# Mutations in a minibinder against an archaeal signal peptidase I

The target is signal peptidase I from a Candidatus Woesearchaeota archaeon.

Target sequence: MKAPERASPGDHVQENQIHVYNDKVVLEVQGAKWASFTNTNSMDPYLDAEANSLEITPKSSNEIKTGDIISYYSGITGDLIVHRVVEKGTDENGTYFMVKGDNNPQRDPEKIRFDQVHGVLIGIIY

Starting binder sequence: MNVEIEELPGGRSRIIFSYDDDDDDDDPADFALRLLNMLPLSPARRRRLVRRMRERGLADSEDFRV

Predicted complex (target, then binder):
């Protein structure tokens, strides 16, 4: 029996970025950072208050796809929010993303532009 | 398992996943399962990573059902 599969973020680490040694595995990435989740149940059980996440800094909107989890600065609240991309589209102002917390009944109420994106989640440390 | 981030010039980084000698004397398969559970890799990339880990003694050939 296979473990339950979460909606998969995009594959952000290419094979030439992965290096295997005798005692470790090393990923070469862009702008890696830790993020802690201390505030909301919106991404439970995938992301809860005790999880630490690994994020990378995307170079362009092309690196972000539906299913990815991103952190972004809300234009409405000013807060840094971590939610899943449920739609990627284009309008007269360019590329936008719609996002939703997995436990929320509704999408977040704003279109997200690339300049609002802080990072893309690539992993969780429990 | 221990996870560290090294910052490099030009905004680059290394994320280092190393065997945690403090917590676990277990075989490399436990390290590999934890790593694979953390990273949402494509099936093809997952298989290649597992193969490369086996070559280095970090994974057991039969432990990668998820």
């Amino acid at each position: 029996m296979k473990a339950p599969e979460r909606a998969s973020p995009g594959d952000h680490v290419q094979e030439n970025q992965i290096h295997v040694y005798n005692d470790k595995v090393v990923l070469e990435v862009q702008g890696a950072k830790w993020a802690s989740f201390t505030n909301t149940n919106s991404m439970d059980p995938y992301l809860d208050a005790e999880a630490n996440s690994l994020e990378i800094t995307p170079k362009s909107s092309n690196e972000i796809k539906t299913g990815d989890i991103i952190s972004y600065y809300s234009g409405i609240t000013g807060d840094l929010i971590v939610h899943r991309v449920v739609e990627k589209g284009t309008d007269e102002n360019g590329t936008y993303f719609m996002v939703k917390g997995d436990n929320n009944p509704q999408r977040d109420p704003e279109k997200i532009r690339f300049d609002q994106v802080h990072g893309v989640l690539i992993g969780i440390i429990y | 398992m221990n996870v560290e981030i090294e910052e490099l010039p030009g905004g680059r980084s290394r994320i280092i996943f190393s065997y945690d000698d403090d917590d676990d004397d277990d075989d490399p398969a436990d390290f590999a399962l934890r790593l694979l559970n953390m990273l949402p890799l494509s099936p093809a990339r997952r298989r290649r990573l597992v193969r490369r880990m086996r070559e280095r003694g970090l994974a057991d050939s039969e432990d990668f059902r998820v």

Every structure and outcome here is computed, not measured in an experiment.

1. I5L/G11N is predicted to be tolerated, with no real gain, so the starting design stays. On the binder's first strand, leucine touches the same target residues as isoleucine: Ala32, Lys33, Trp34 and Leu54. Binder loop residue 11 keeps its backbone hydrogen bond to target Gly31 and adds one to Gln30.

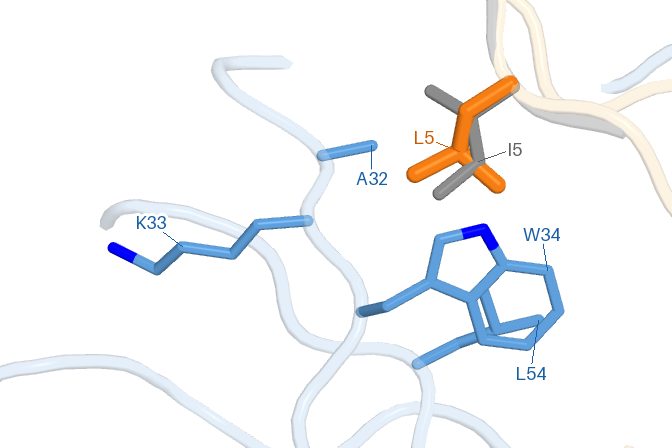
I5L beside target Ala32, Lys33, Trp34 and Leu54, with the old side chain gray, the new one orange and target residues blue. The close-ups each come from a single predicted structure, whose polar contacts are dashed; the description keeps to bonds found in a majority of the models.

2. I15L/I16V ranks lower than the start. Both positions lie on the binder's second strand, which pairs with a target strand. Their own contacts survive, but binder Ile5 loses target Leu54, so the altered shapes may disturb nearby packing.

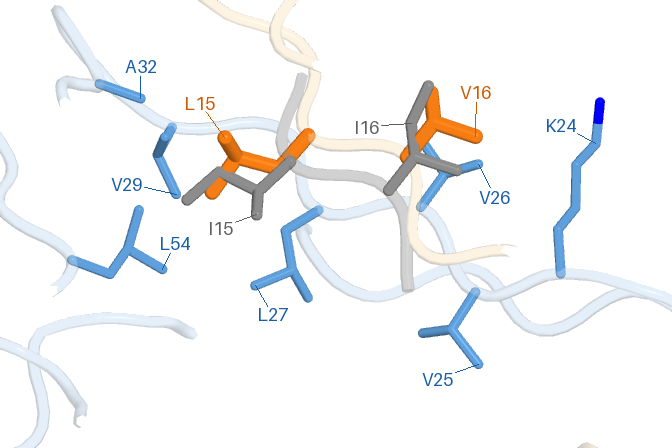
I15L/I16V with target Lys24 to Leu27, Val29, Ala32 and Leu54.

3. V3D/I5F/L39S/L58S is predicted to be severely damaging. The binder cannot be placed reliably, leaving no new contacts to interpret. Polar replacements plausibly weaken the packing of binder Val3 against target Trp34 and Ile125, and of binder Leu39 against target Leu27.

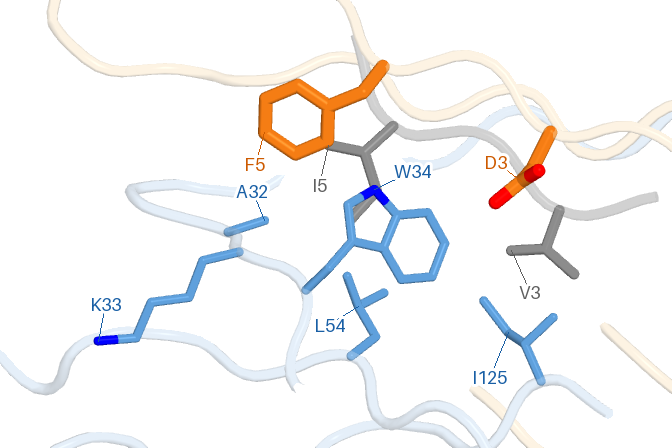
V3D/I5F with target Ala32, Lys33, Trp34, Leu54 and Ile125.

4. With V3P/I15L/L39W/V66A, computed binding goes down. The binder shifts: its Pro3 loses target Ile125, its Leu15 loses target Val29, and its bulky Trp39 meets target Tyr46 instead of Leu27. Binder position 66 has no lasting contact either way.

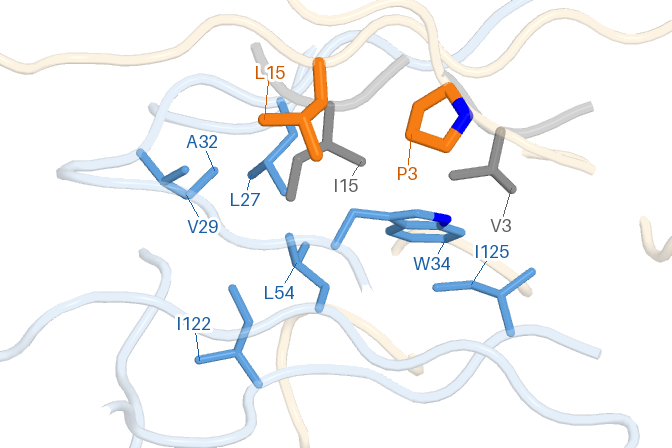
V3P/I15L with target Leu27, Val29, Trp34, Leu54 and Ile125.

5. I15A/L39I is expected to hurt. Binder Ala15 keeps the strand pairing but no longer reaches target Val29 or Ala32, probably leaving this hydrophobic patch underfilled. In the binder's loop, Ile39 still touches target Leu27 and adds Val13.

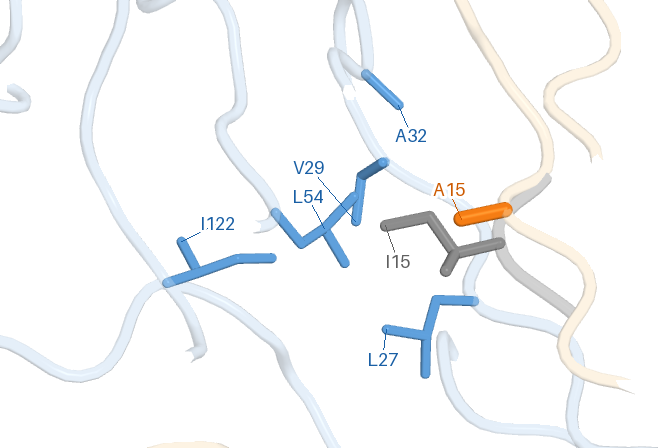
I15A with target Leu27, Val29, Ala32 and Leu54.

6. I5V/L39A/R45K/M53R is predicted to diminish binding. Arg45, on the binder's second helix, forms a salt bridge with target Asp11 and hydrogen bonds to Val13 and Gln14; lysine holds none of these despite its matching charge. The pose also shifts and binder positions 39 and 53 disengage, so the cause may be shared.

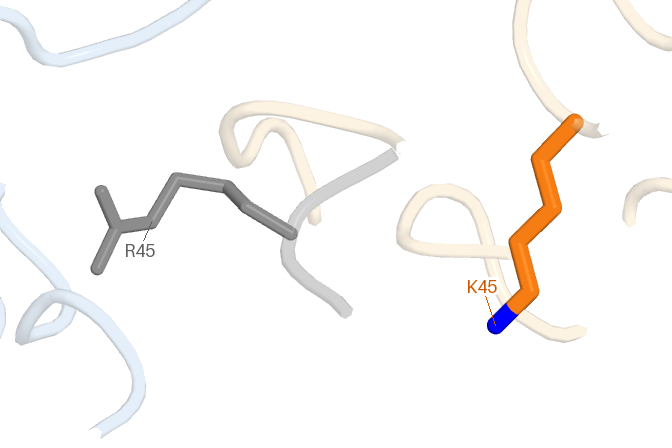
R45K, with the old binder superimposed on the new pose.

7. P40L/R52M is predicted to boost binding and becomes the best design so far. Where binder Pro40 only grazes the target, Leu40 rests against target Tyr46, Leu121 and Ile122. Backbone hydrogen bonds now join binder Leu40 to target Ile122 and binder Met38 to target Ile124, perhaps because replacing proline supplies an amide hydrogen and frees the loop. Binder Met52 trades a hydrogen bond to target Ile18 for nonpolar contact with it. Either mutation could contribute, and both carry forward.

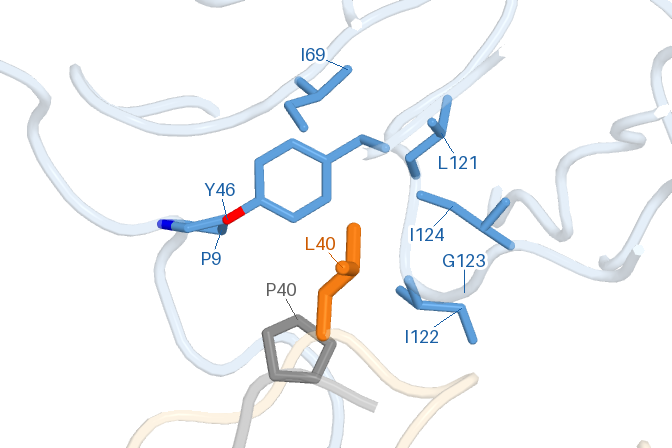
P40L with target Tyr46, Leu121, Ile122 and Ile124.

8. S13N/F17Y ranks below that new design. Binder Asn13 preserves serine's contacts, but Tyr17, on the same strand, loses target Leu54. Its hydroxyl may suit this nonpolar surface poorly, and the binder's first strand sheds contacts too.

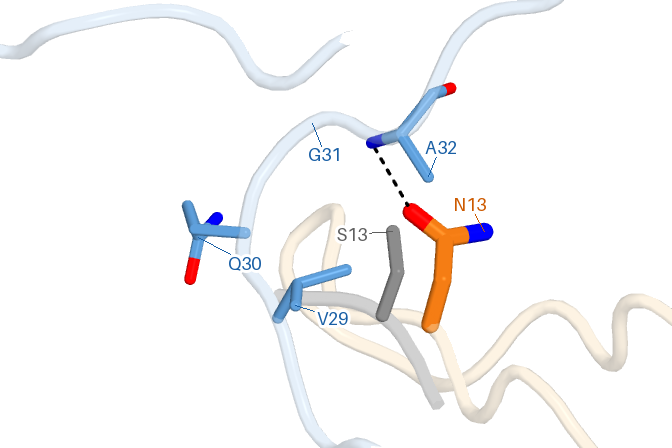
S13N with target Val29 to Ala32.

9. F17W/L39Y/M52L/L58F sends computed binding sharply down. Binder Trp17 keeps its backbone hydrogen bond but loses target Leu27 and Leu54, while binder Tyr39 disengages. The backbone link to target Ile122 also disappears, suggesting that these larger rings fit badly.

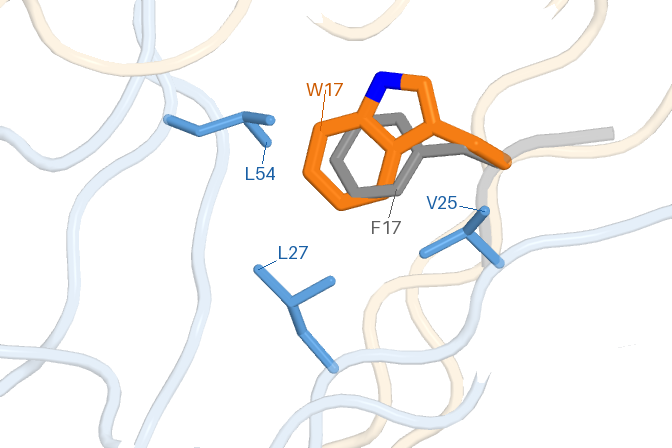
F17W with target Val25, Leu27 and Leu54.

10. S13T/R14Q/F17L/L39F ranks far lower than the best design so far. Binder positions 13 and 14 keep their partners, but its Leu17 loses target Leu27 and Leu54. Binder Phe39 now touches both, apparently without making up for the ring lost from the strand.

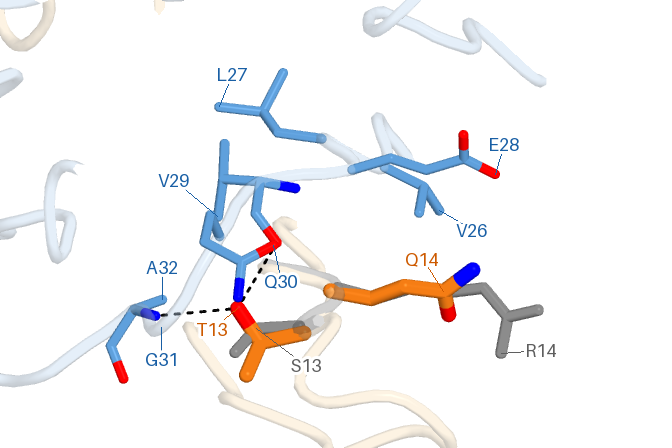
S13T/R14Q with target Val26 to Ala32.

11. I5L/F31L/R45L/R48H is predicted to be damaging. The binder's second helix still touches the target but gives up its salt bridges to target Asp11 and Glu15. Lost charge pairing is a likely cause, although binder Leu31 also loses target Val25.

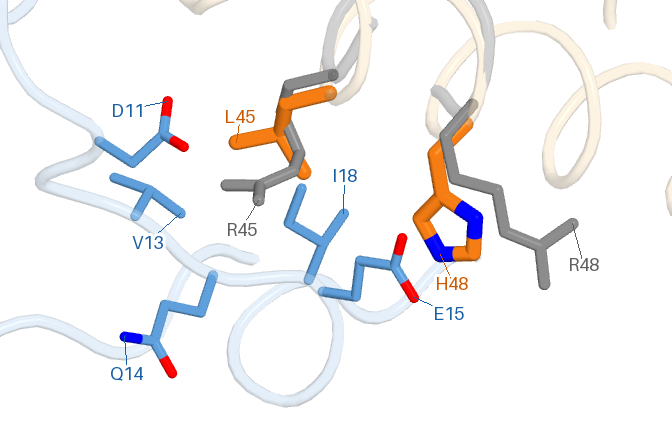
R45L/R48H with target Asp11, Val13, Gln14, Glu15 and Ile18.

12. R12H/Y19H leaves computed binding about level and is not kept. Binder His12 gains a hydrogen bond to target Gln30, which arginine only brushes, while binder His19 makes less contact with target Asp23 than tyrosine does. The effects may cancel or simply be small.

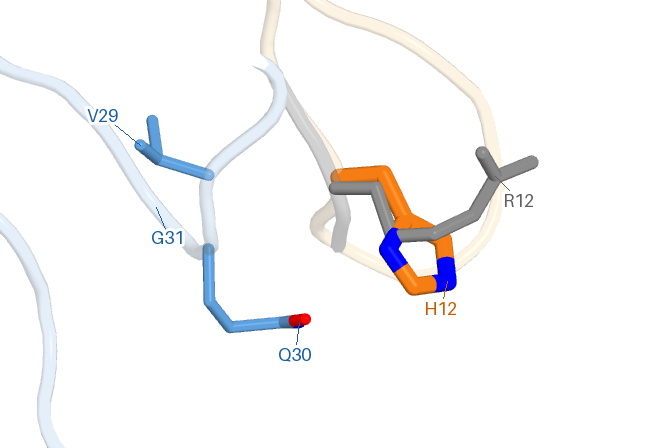
R12H with target Val29, Gln30 and Gly31.

13. S13D/I15V/F17I/L39I is expected to hurt binding. Strand pairing survives, but binder Val15 loses target Val29 and Ala32, and binder Ile17 loses target Leu54. Backbone hydrogen bonds seem insufficient without side chains large enough to cover the patch.

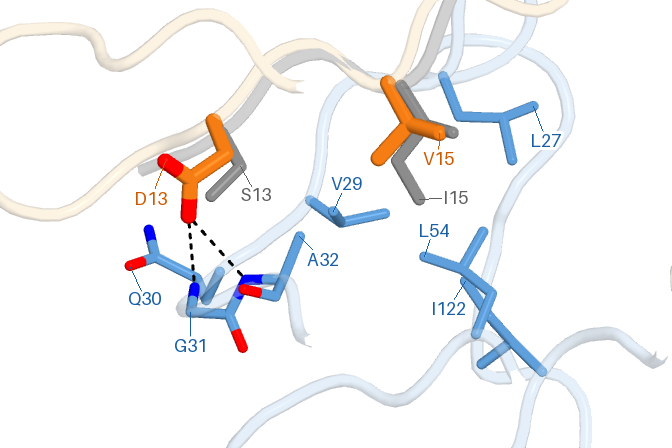
S13D/I15V with target Leu27, Val29, Gly31, Ala32 and Leu54.

14. I15Y/L39Q is predicted to diminish binding greatly. Binder Tyr15 adds hydrogen bonds to the backbone of target Lys33 and Glu55, but binder Gln39 leaves target Leu27 for Tyr46. The neighboring backbone links to target Ile122 and Ile124 break, which may outweigh the additions.

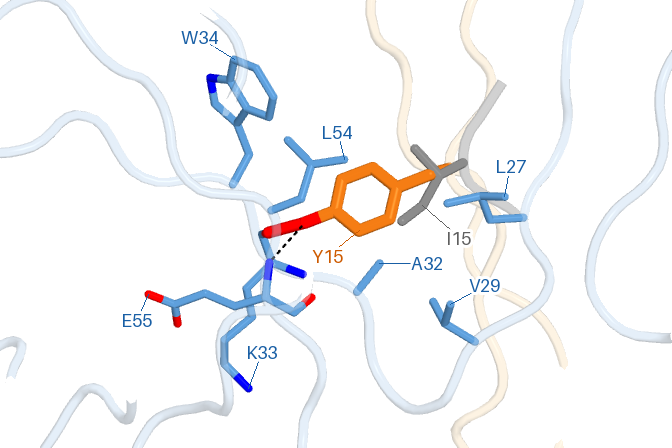
I15Y with target Val29, Ala32, Lys33, Leu54 and Glu55.

15. G11N/S18A/P28R/R56A is predicted to be advantageous and carries forward as the best design so far. On the binder's first helix, Arg28 hydrogen-bonds to the side chain and backbone of target Asn22, where proline has no stable contact. Binder Ala56 loses a hydrogen bond to target Val20 but stays against Val20 and Tyr21, and the backbones of binder Ala56 and Gly57 now also engage target Asn22. Contacts at binder positions 11 and 18 are unchanged, so this new network is the likeliest explanation, though no mutation is tested alone.

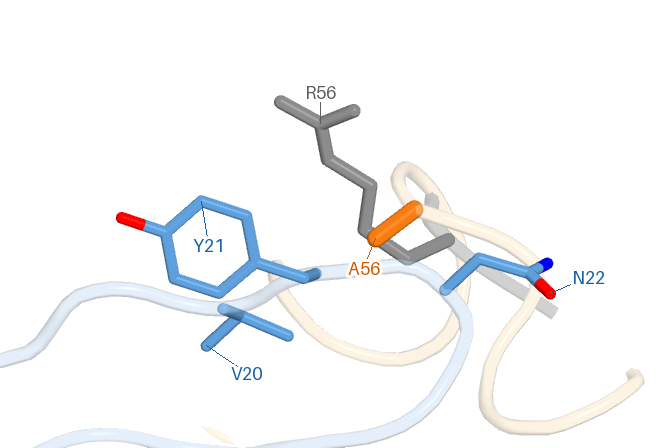
R56A with target Val20, Tyr21 and Asn22.

16. N11G/S13T ranks lower than this updated design. Binder Gly11 loses the backbone hydrogen bond to target Gln30, while binder Thr13 gains contacts with target Val29 and Gly31. Since glycine makes that bond in an earlier design, the contacts do not clearly explain the drop.

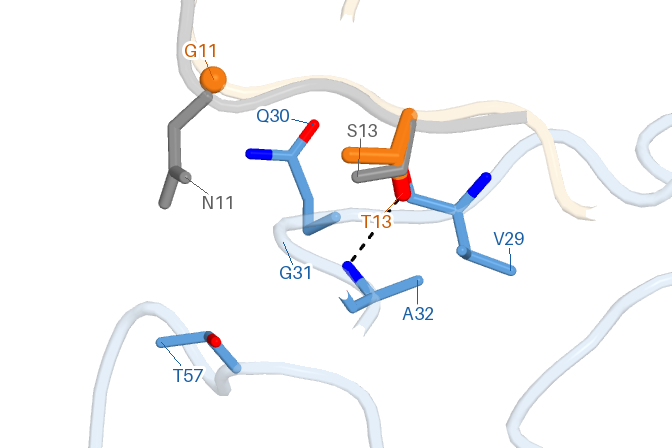
N11G/S13T with target Val29 to Ala32 and Thr57.

17. With R12F/L58R, computed binding falls. Binder position 12 remains peripheral, but loop residue Arg58 abandons leucine's contacts with target Asn22, Asp23 and Lys24. The adjacent backbone bonds to target Asn22 go too, suggesting that leucine helps seat this loop.

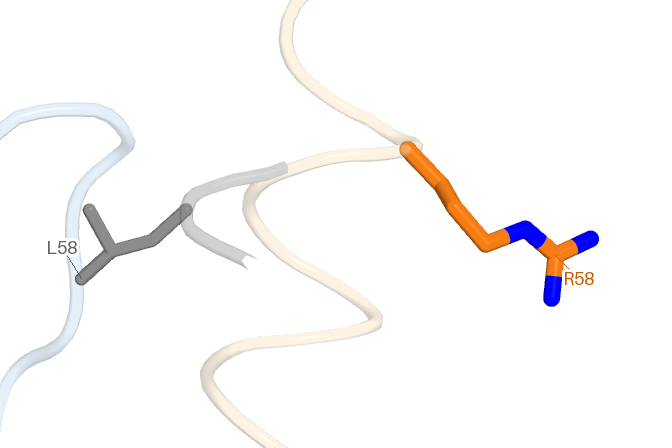
L58R, with the old binder superimposed on the new pose.

18. I5D/L39F is predicted to be damaging. Binder Asp5 hydrogen-bonds to target Trp34 but gives up packing across Ala32 to Trp34, and binder Ser13 and Ile15 also lose target Ala32. Binder Phe39 retains target Leu27, making the new charge the more likely cause.

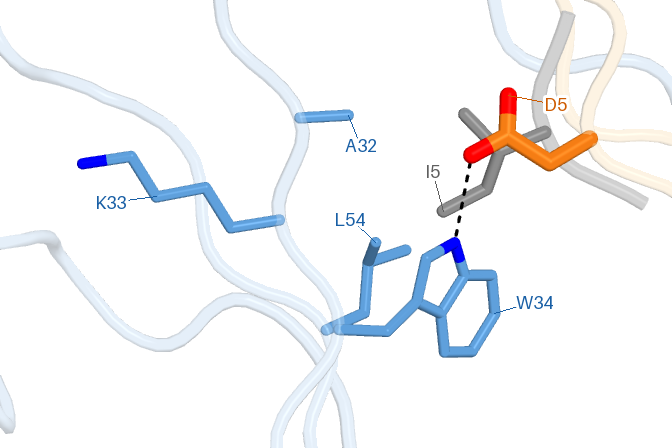
I5D with target Ala32, Lys33, Trp34 and Leu54.

The best design overall is design 15, which carries G11N/S18A/P28R/P40L/R52M/R56A and is predicted to bind better than the start.

Final binder sequence: MNVEIEELPGNRSRIIFAYDDDDDDDDRADFALRLLNMLLLSPARRRRLVRMMREAGLADSEDFRV

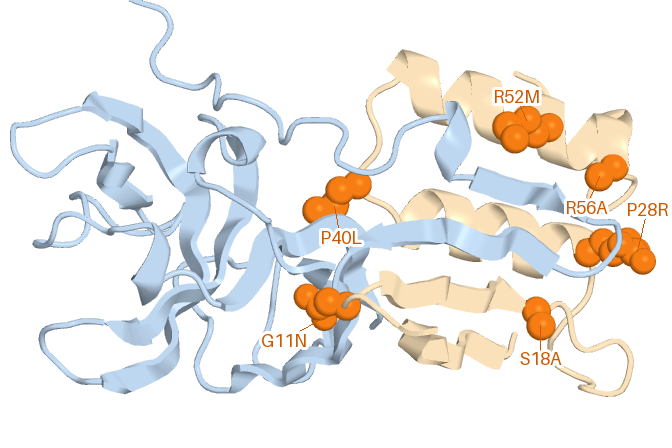
The final complex, with the target pale blue, the binder pale orange and side chains that differ from the start as orange spheres.

The predictions favor a binder strand paired with target Val25 to Val29, with binder Ile15 and Phe17 covering the hydrophobic patch around target Leu27 and Leu54. Binder Val3, Ile5 and Leu39 extend that nonpolar surface. They also favor binder Leu40 with backbone pairing at target Ile122, binder Met52 against target Ile18 and Val20, and binder Arg45 and Arg48 facing target Asp11 and Glu15. Around target Asn22, the preferred binder combination is a hydrogen-bonding Arg28, a small Ala56 and a nonpolar Leu58.

Changes to avoid in the binder are reshaping residues 15, 17 or 39, placing charges at 3, 5 or 58, and removing the salt-bridging arginines. Because the mutations always come in groups, these preferences for individual positions remain inferences.